Designing a minibinder against a calcium-binding protein from Moorena

The surface that the binder covers is a run of neighboring strands and their flanking loops on a calcium-binding protein from Moorena. Much of it is hydrophobic, with aliphatic and aromatic side chains lying among polar ones. The binder is a miniprotein of 65 residues. All structures and outcomes here are computed from modelled interfaces, and none has been measured.

Target sequence: MESFNNITGTPGNDTLSGTGANDQIDGLAGDDMIFGREGMNILFGREGNDRLEGGSQQDTIIGGTGNDTIFGSEGDNAIIGMSGDDVLYSGSGDDYINSGSGNDTIWLGGGKDLIILVNSDGFDTINNFQLGQTTLHVGDTSQISIVDGAKGAEISRNGELLGVVSWTQASTLNDNFDQVFV

Starting binder sequence: MKIEIELDEEGKKKLKEFLEKVKKDGGDIVLIDDENNIVEVKSPEDLLKLIKFLKETKYPVNRID

Co-folded model of the target and the binder:
């Protein structure tokens, strides 16, 4: 079952809704609201400040440029923020989260979530980290430093801040390093 | 769609093996820039296969066009 309906917006601000089947929904430019609903959907925000909601089942959600708000909702989702200051809600299920560049805010739900941290023009804030469930990928770990900061554990590489794990002590990450960093 | 993947030498090897499997299964994901590891994906079905590869290997995605 791999056929996809194609739904394409306009360069302006759109509200696009999928069907109960597998949909590929492309907002194009503009500040869009995109709802995948049921099925295994692929959602593209493109340019603009978009709101994207995967819905049920496993979805692939790509924010694009601009400051996007993404809800994985149910299912094992792939959430890719790209550039801009994005707000990402993983939802339930085992999610893959590639926040991208910029200062992103990640709210983790249940399940085994994997976060790919990329440091280019900012750092990510990770909320609701759960030891034993949440894992982080930072690439080469040889130069990683984890210290306590004002809002939580601060993860840096070579003095450059990659992320802040909110309300979490640095010792929680350091004492469990191999379990957390994959 | 064009996707740039940040790969080390092992990752380049894994990508090439993955691309061969996709081709064998009737898909079409083409490496269009070997230096920057940019692939082109033309169908949603093949995009899902690539996403599964990325989840399994944990390589970062730099850009999606």
């Amino acid at each position: 079952m791999e056929s996809f309906n194609n739904i394409t917006g306009t360069p302006g601000n759109d509200t696009l809704s999928g069907t109960g089947a597998n949909d590929q929904i492309d907002g194009l430019a503009g500040d869009d609201m995109i709802f995948g609903r049921e099925g295994m959907n692929i959602l593209f925000g493109r340019e603009g400040n978009d709101r994207l909601e995967g819905g049920s089942q496993q979805d692939t959600i790509i924010g694009g440029t601009g400051n996007d708000t993404i809800f994985g909702s149910e299912g094992d989702n792939a959430i890719i923020g790209m550039s801009g200051d994005d707000v990402l809600y993983s939802g339930s299920g085992d999610d893959y989260i590639n926040s991208g560049s910029g200062n992103d805010t990640i709210w983790l739900g249940g399940g085994k979530d994997l976060i790919i941290l990329v440091n280019s023009d900012g750092f990510d804030t990770i909320n609701n980290f759960q030891l034993g469930q949440t894992t982080l990928h930072v690439g080469d770990t040889s130069q990683i430093s984890i210290v306590d900061g004002a809002k939580g554990a601060e993860i840096s590489r070579n003095g450059e801040l990659l992320g802040v794990v909110s309300w979490t002590q640095a010792s929680t990450l350091n004492d469990n390093f191999d379990q957390v960093f994959v | 769609m064009k996707i740039e993947i940040e790969l080390d030498e092992e990752g380049k090897k894994k990508l090439k093996e993955f691309l061969e499997k996709v081709k064998k299964d009737g898909g079409d994901i083409v490496l269009i820039d070997d230096e920057n590891n940019i692939v082109e994906v033309k169908s949603p079905e093949d995009l899902l296969k690539l996403i599964k590869f990325l989840k399994e290997t944990k390589y970062p995605v730099n850009r999606i066009d």

In the starting model, the binder's second helix lies across this surface. Its P44, E45 and L48 meet target F4, its L47 and L48 share target I42, and L47 also reaches target F44. Further along, binder I51 rests on target T60, and binder K55 on target A78 and Y96. The following loop brings binder K58 to target L114, H137 and V182, and binder P60 to target V118. The binder's terminal strands add M1 against target F44 and I64 against target I80 and M82.

Each round makes one or more replacements in the template, meaning the best binder so far, and is judged against it. The starting design is the first template.

Round 1. When you put L47Q and I51V into the binder, predicted affinity for the target falls. Both positions are in the second helix, where the leucine covers target I42 and F44 and the isoleucine covers target T60. The variant has no reliable pose, so its new contacts are unknown. Glutamine brings a polar amide to a greasy patch and valine shortens the reach toward the threonine. Either could be responsible, and neither is kept.

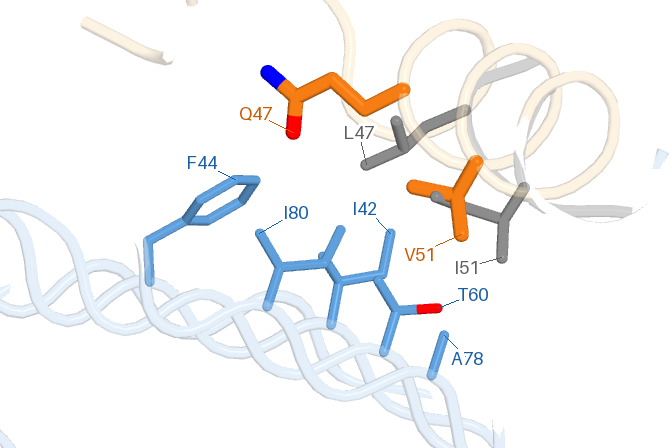
L47Q and I51V near target I42, F44 and T60, with old side chains in gray, new ones in orange and target residues in blue. Dashes in these pictures mark polar contacts in a single prediction; the discussion ignores those that don't recur across predictions.

Round 2. L48K with K58E weakens predicted binding to the target. In the template, helix residue L48 lies against target F4 and I42. Loop residue K58 leans on target L114, H137 and V182, and its backbone hydrogen-bonds to that histidine. Again the model cannot place the variant with confidence. Lysine's long hydrocarbon stem can serve as a packing surface, so the shorter, acidic glutamate may be a poor stand-in, but the new charge at 48 could matter too. The template stays.

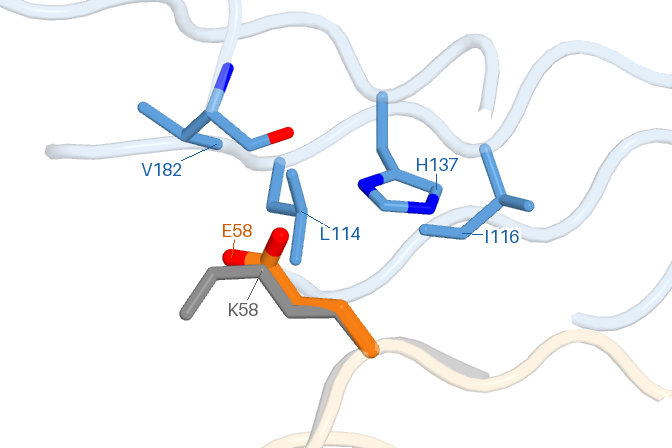
K58E laid onto the earlier design's pose, beside target L114, I116, H137 and V182.

Round 3. Relative to the template, L48E with K58R makes a roughly equivalent binder in the prediction. The glutamate keeps the leucine's contacts with target F4 and I42 and adds a hydrogen bond to target T60. The arginine holds on to target L114 but gives up target H137 and V182. A gain at one site may offset a loss at the other, or both may be minor. Position 48 can evidently carry a charge in this pairing, though the template is unchanged.

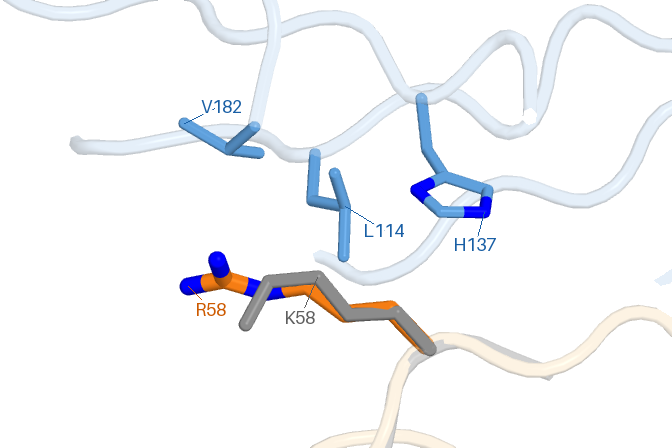
K58R with target L114, H137 and V182.

Round 4. Predicted affinity after P44L and V61D is reduced. Binder P44, in the second helix, sits on target F4, while loop residue V61 only grazes target Y96 and N98. No trustworthy pose emerges for the variant. Leucine removes the proline's backbone constraint, and aspartate puts a charge where a hydrophobic side chain was. The two effects cannot be separated, and both replacements are dropped.

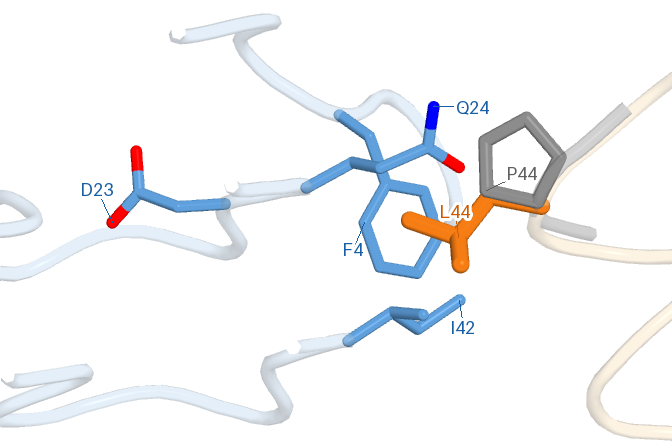
P44L laid onto the earlier design's pose, near target F4, Q24 and I42.

Round 5. Computationally, the binder carrying E6N compares favorably with the template. This loop position makes no lasting contact with the target as either glutamate or asparagine, so the contacts do not explain the gain. Removing a negative charge might help near a target rich in aspartate and glutamate, or the loop might settle differently, but these are conjectures. E6N enters the template.

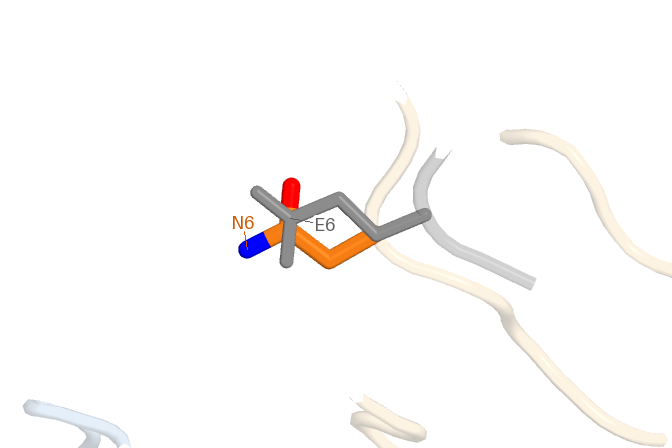
E6N, with no target residue near enough to be drawn.

Round 6. With L47V in the binder, predicted affinity holds about steady. The smaller side chain still touches target I42 but no longer reaches target F44. Elsewhere, binder M1 picks up target I62, binder K58 picks up target I116, and the backbone of binder Y59 bonds to target N98, while binder I64 loses target I80. Small adjustments across the interface seem to make up for the shorter hydrophobic side chain. The template keeps leucine.

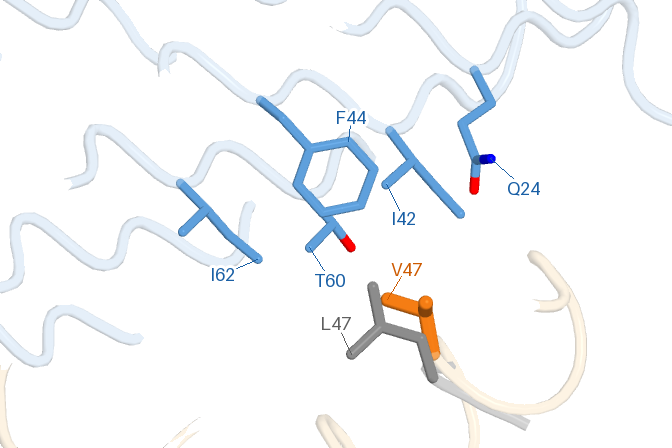
L47V with target I42, F44, T60 and I62.

Round 7. E45Q with I64V leaves predicted binding essentially unchanged. In the helix, E45 only brushes target M1, S3 and F4, whereas glutamine settles against target M1 and bonds to the backbone of target E2. In the binder's last strand, I64 spans target I62, I80 and M82, and valine retains only M82. Binder M1 and V61 gain contacts with target I62 and M82 respectively, perhaps filling in for the lost bulk. Neither replacement is adopted.

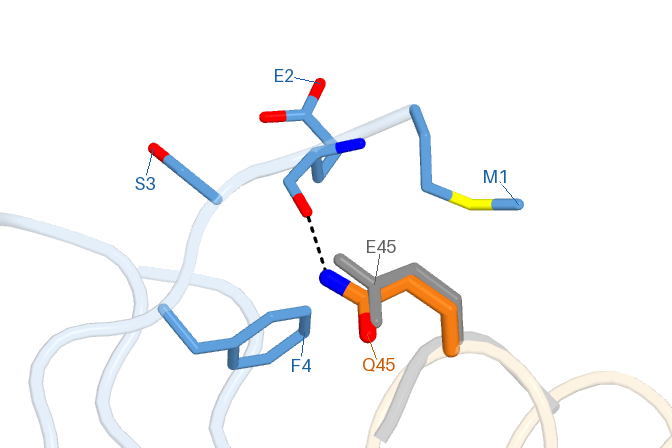
E45Q beside target M1, E2, S3 and F4.

Round 8. Compared with the template, P60D with V61T gives a poorer predicted binder. Aspartate keeps the proline's contacts with target I116 and V118 and adds a hydrogen bond to target N98. Threonine, like the valine before it, skims target N98, and now also target I80 and M82, while binder I64 comes away from target I80. The new bond may not repay the cost of placing polar groups near hydrophobic ones, although either loop replacement could be the cause. Both are discarded.

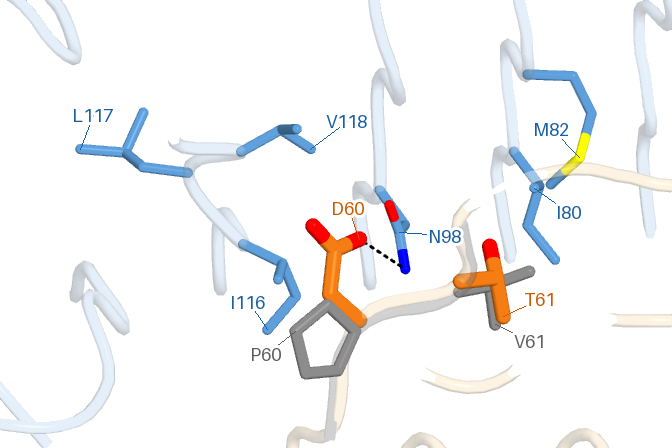
P60D and V61T with target I80, M82, N98, I116 and V118.

Round 9. Modelled affinity after V61S is lower. The valine's faint touch on target N98 disappears, and the whole pose shifts. Binder M1, I3 and N6 find target R46, I62 and N98 respectively, but binder K58 loses target V182, P60 loses target V118, and I64 loses target I80. Because this replacement stands alone, it shows that a residue with little direct contact can still matter. Valine probably helps seat the loop, which would also fit the results with aspartate and threonine. It stays in the template.

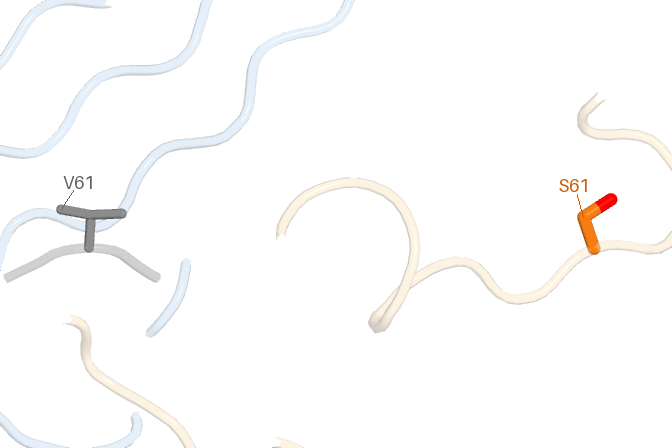
V61S with the old binder laid onto the new pose and no target residue close enough to draw.

Round 10. In the computation, the binder carrying E17K and L47F binds more favorably than the template. Position 17, in the first helix, has no steady contact with the target before or after. Phenylalanine at 47 keeps target I42 and F44 and extends to target I62. A broad aromatic ring suits this hydrophobic patch and is the more visible explanation, but the charge reversal at 17 may contribute. Both replacements join the template.

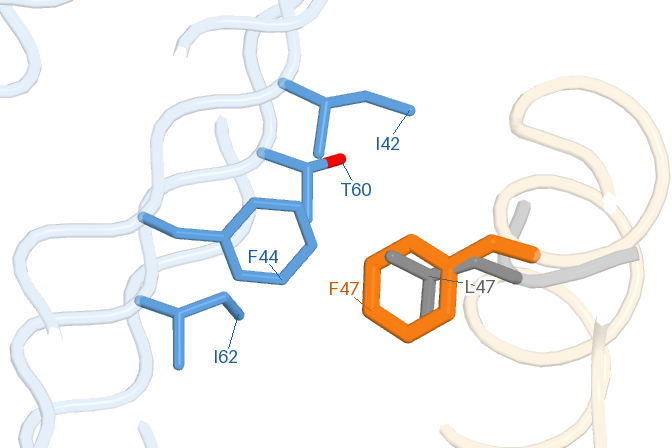
L47F among target I42, F44, T60 and I62.

Round 11. When I51T and I64M go into the binder, predicted affinity falls sharply. Where isoleucine at 51 packs against target T60, threonine scarcely reaches target T60 and A78, and binder F47 now contacts that target threonine. Methionine at 64 keeps the isoleucine's partners, target I62, I80 and M82. The contacts point toward lost hydrophobic packing at 51, though the more flexible methionine may carry a cost of its own. The template stands.

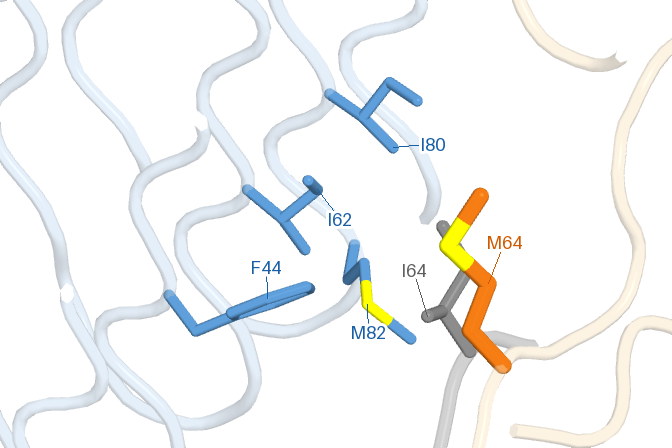
I64M with target F44, I62, I80 and M82.

Round 12. E45Y with L48Q weakens binding in the model. Tyrosine keeps the glutamate's contact with target F4, adds target M1, and hydrogen-bonds to the backbone of target E2 and S3. Glutamine at 48 keeps target F4 but loses target I42, and binder P44 parts from target Q24. One reading is that contacts at the target's probably mobile N-terminus cannot replace packing on its strands. Polarity alone is an incomplete explanation, since glutamate at 48 is tolerated in round 3, where it still meets target I42. Neither replacement is kept.

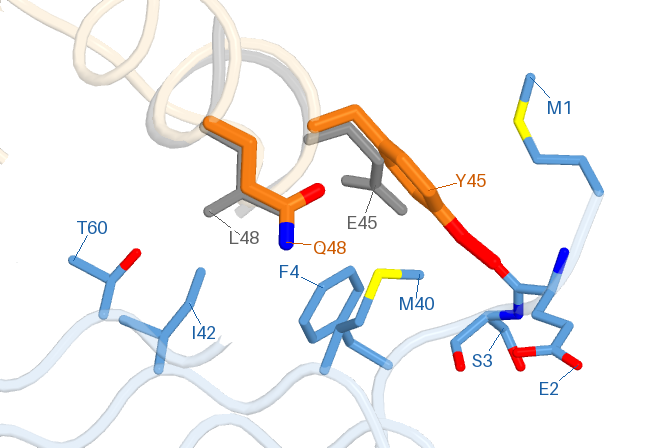
E45Y and L48Q near target M1, E2, S3, F4 and I42.

Round 13. Against the template, F47V with K58E makes a far poorer binder by prediction. The phenylalanine covers target I42, F44 and I62, and the lysine lies along target L114, H137 and V182. What survives is unknown, because the variant's pose is uncertain. Valine roughly matches leucine in round 6, but here it replaces a larger ring, and K58E again appears in a variant that cannot be placed. Weakening two separate parts of the interface together may explain the size of the drop. The template is retained.

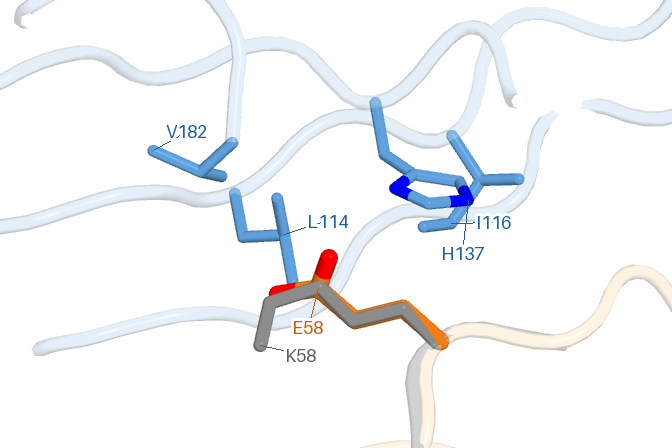
K58E laid onto the earlier design's pose, with target L114, I116, H137 and V182.

Round 14. Expected affinity after L48K and V61S is greatly reduced. The template's leucine rests on target F4 and I42 and its valine just touches target N98, but the variant yields no dependable pose. V61S is already unfavorable alone. The steeper fall here hints that lysine beside these hydrophobic target residues adds a penalty, although the template has changed since round 9. Both replacements are left behind.

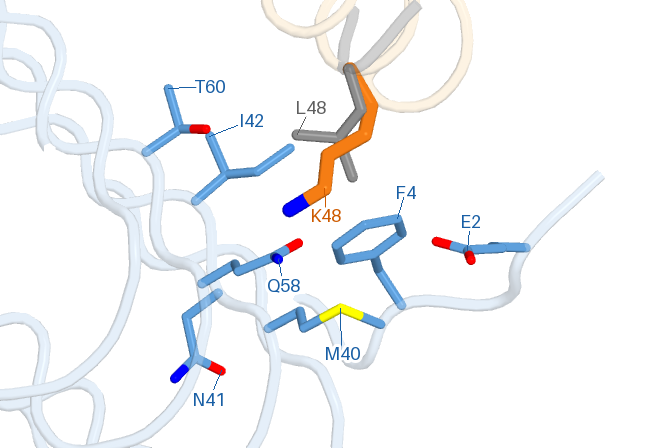
L48K near target F4, I42 and T60.

Round 15. Computationally, the binder carrying P44E and K58H compares unfavorably with the template. Glutamate keeps the proline's contacts with target F4 and Q24 and adds target I42. Histidine still packs against target L114, H137 and V182, but the backbone hydrogen bond to H137 is gone. Binder E45 also loses target F4, while binder F47 gains target T60. The missing bond may matter, yet round 3 loses it without a net cost, so an acid in place of the rigid proline is also suspect. The template does not change.

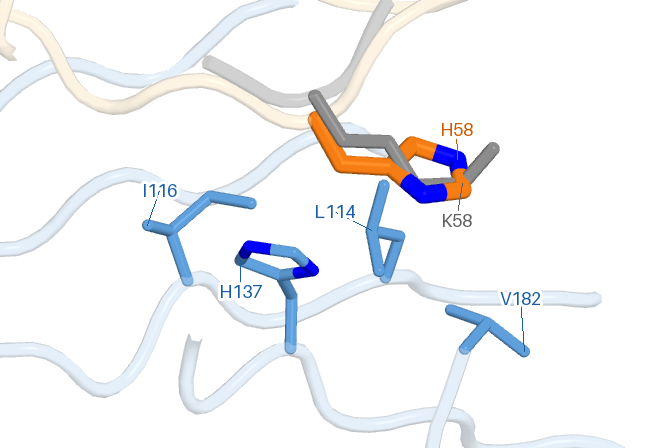
K58H with target L114, I116, H137 and V182.

Round 16. Put K2R into the binder, and predicted affinity stays about the same. This position in the first strand has no persistent target contact with either side chain. Exchanging one long, positive residue for another away from the interface would be expected to do little. Lysine remains.

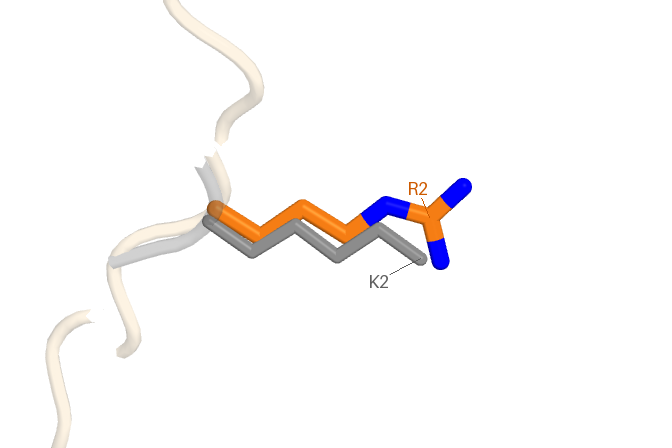
K2R, with no target residue close enough to show.

Round 17. D28K with P60G strengthens predicted binding to the target. Loop position 28 makes no steady target contact in either form. Glycine gives up the proline's packing on target V118 and only grazes target Y96, N98 and I116. The gains appear in the second helix, where F47 meets target T60, L54 meets target Y96, and K55 bonds to the backbone of target D76. A more flexible loop may let the helix settle, or the added positive charge may suit the acidic target, and this pair cannot distinguish the two. Both are carried forward.

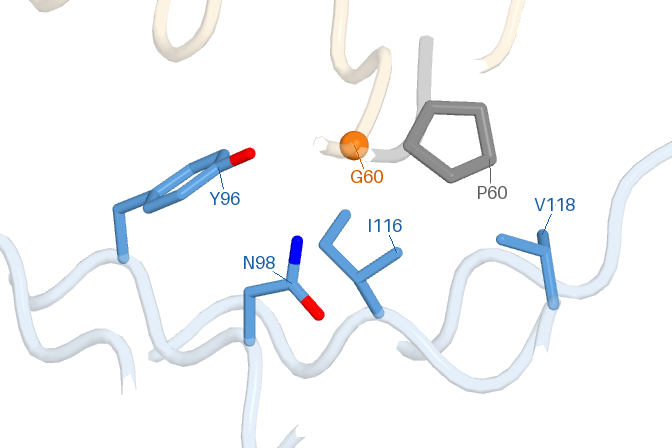
P60G with target Y96, N98, I116 and V118.

The best design overall carries E6N, E17K, D28K, L47F and P60G. It is predicted to bind far better than the starting design, and its interface is modelled with confidence.

Final binder sequence: MKIEINLDEEGKKKLKKFLEKVKKDGGKIVLIDDENNIVEVKSPEDFLKLIKFLKETKYGVNRID

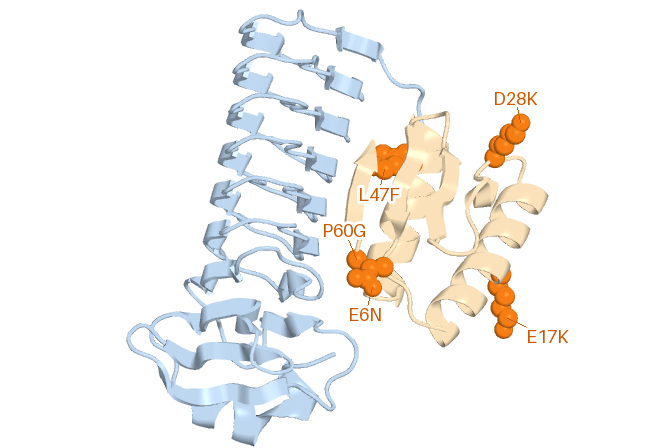
The whole final complex, with the target in pale blue, the binder in pale orange and side chains that differ from the start as orange spheres.

For this target, the predictions favor a helix with a substantial hydrophobic face. That means phenylalanine at binder position 47 over target I42, T60 and I62, leucine at 48 against target F4 and I42, and isoleucine at 51 on target T60. Binder P44 sits by target F4 and Q24, while binder L54 and K55 cover target Y96.

Beyond the helix, they favor lysine at 58 against target L114 and V182, glycine at 60, valine at 61 and a hydrophobic residue at 64 over target I62, I80 and M82. In the final model, the backbones of binder K58, Y59 and V61 bond to target H137, Y96 and N98 respectively. Binder V61 also packs on target I80, and binder N6 on target V118. Every improving round removes an acidic residue from the binder, though only E6N is tested alone.

The clearest thing to avoid is serine at 61, and other polar residues there look doubtful. Evidence from paired replacements also argues against lysine at 48, glutamate at 58, smaller residues at 51 and giving up proline at 44. Extra hydrogen bonds alone do not reliably improve the prediction, which appears to depend more on hydrophobic coverage of the target's strands and a well-seated loop.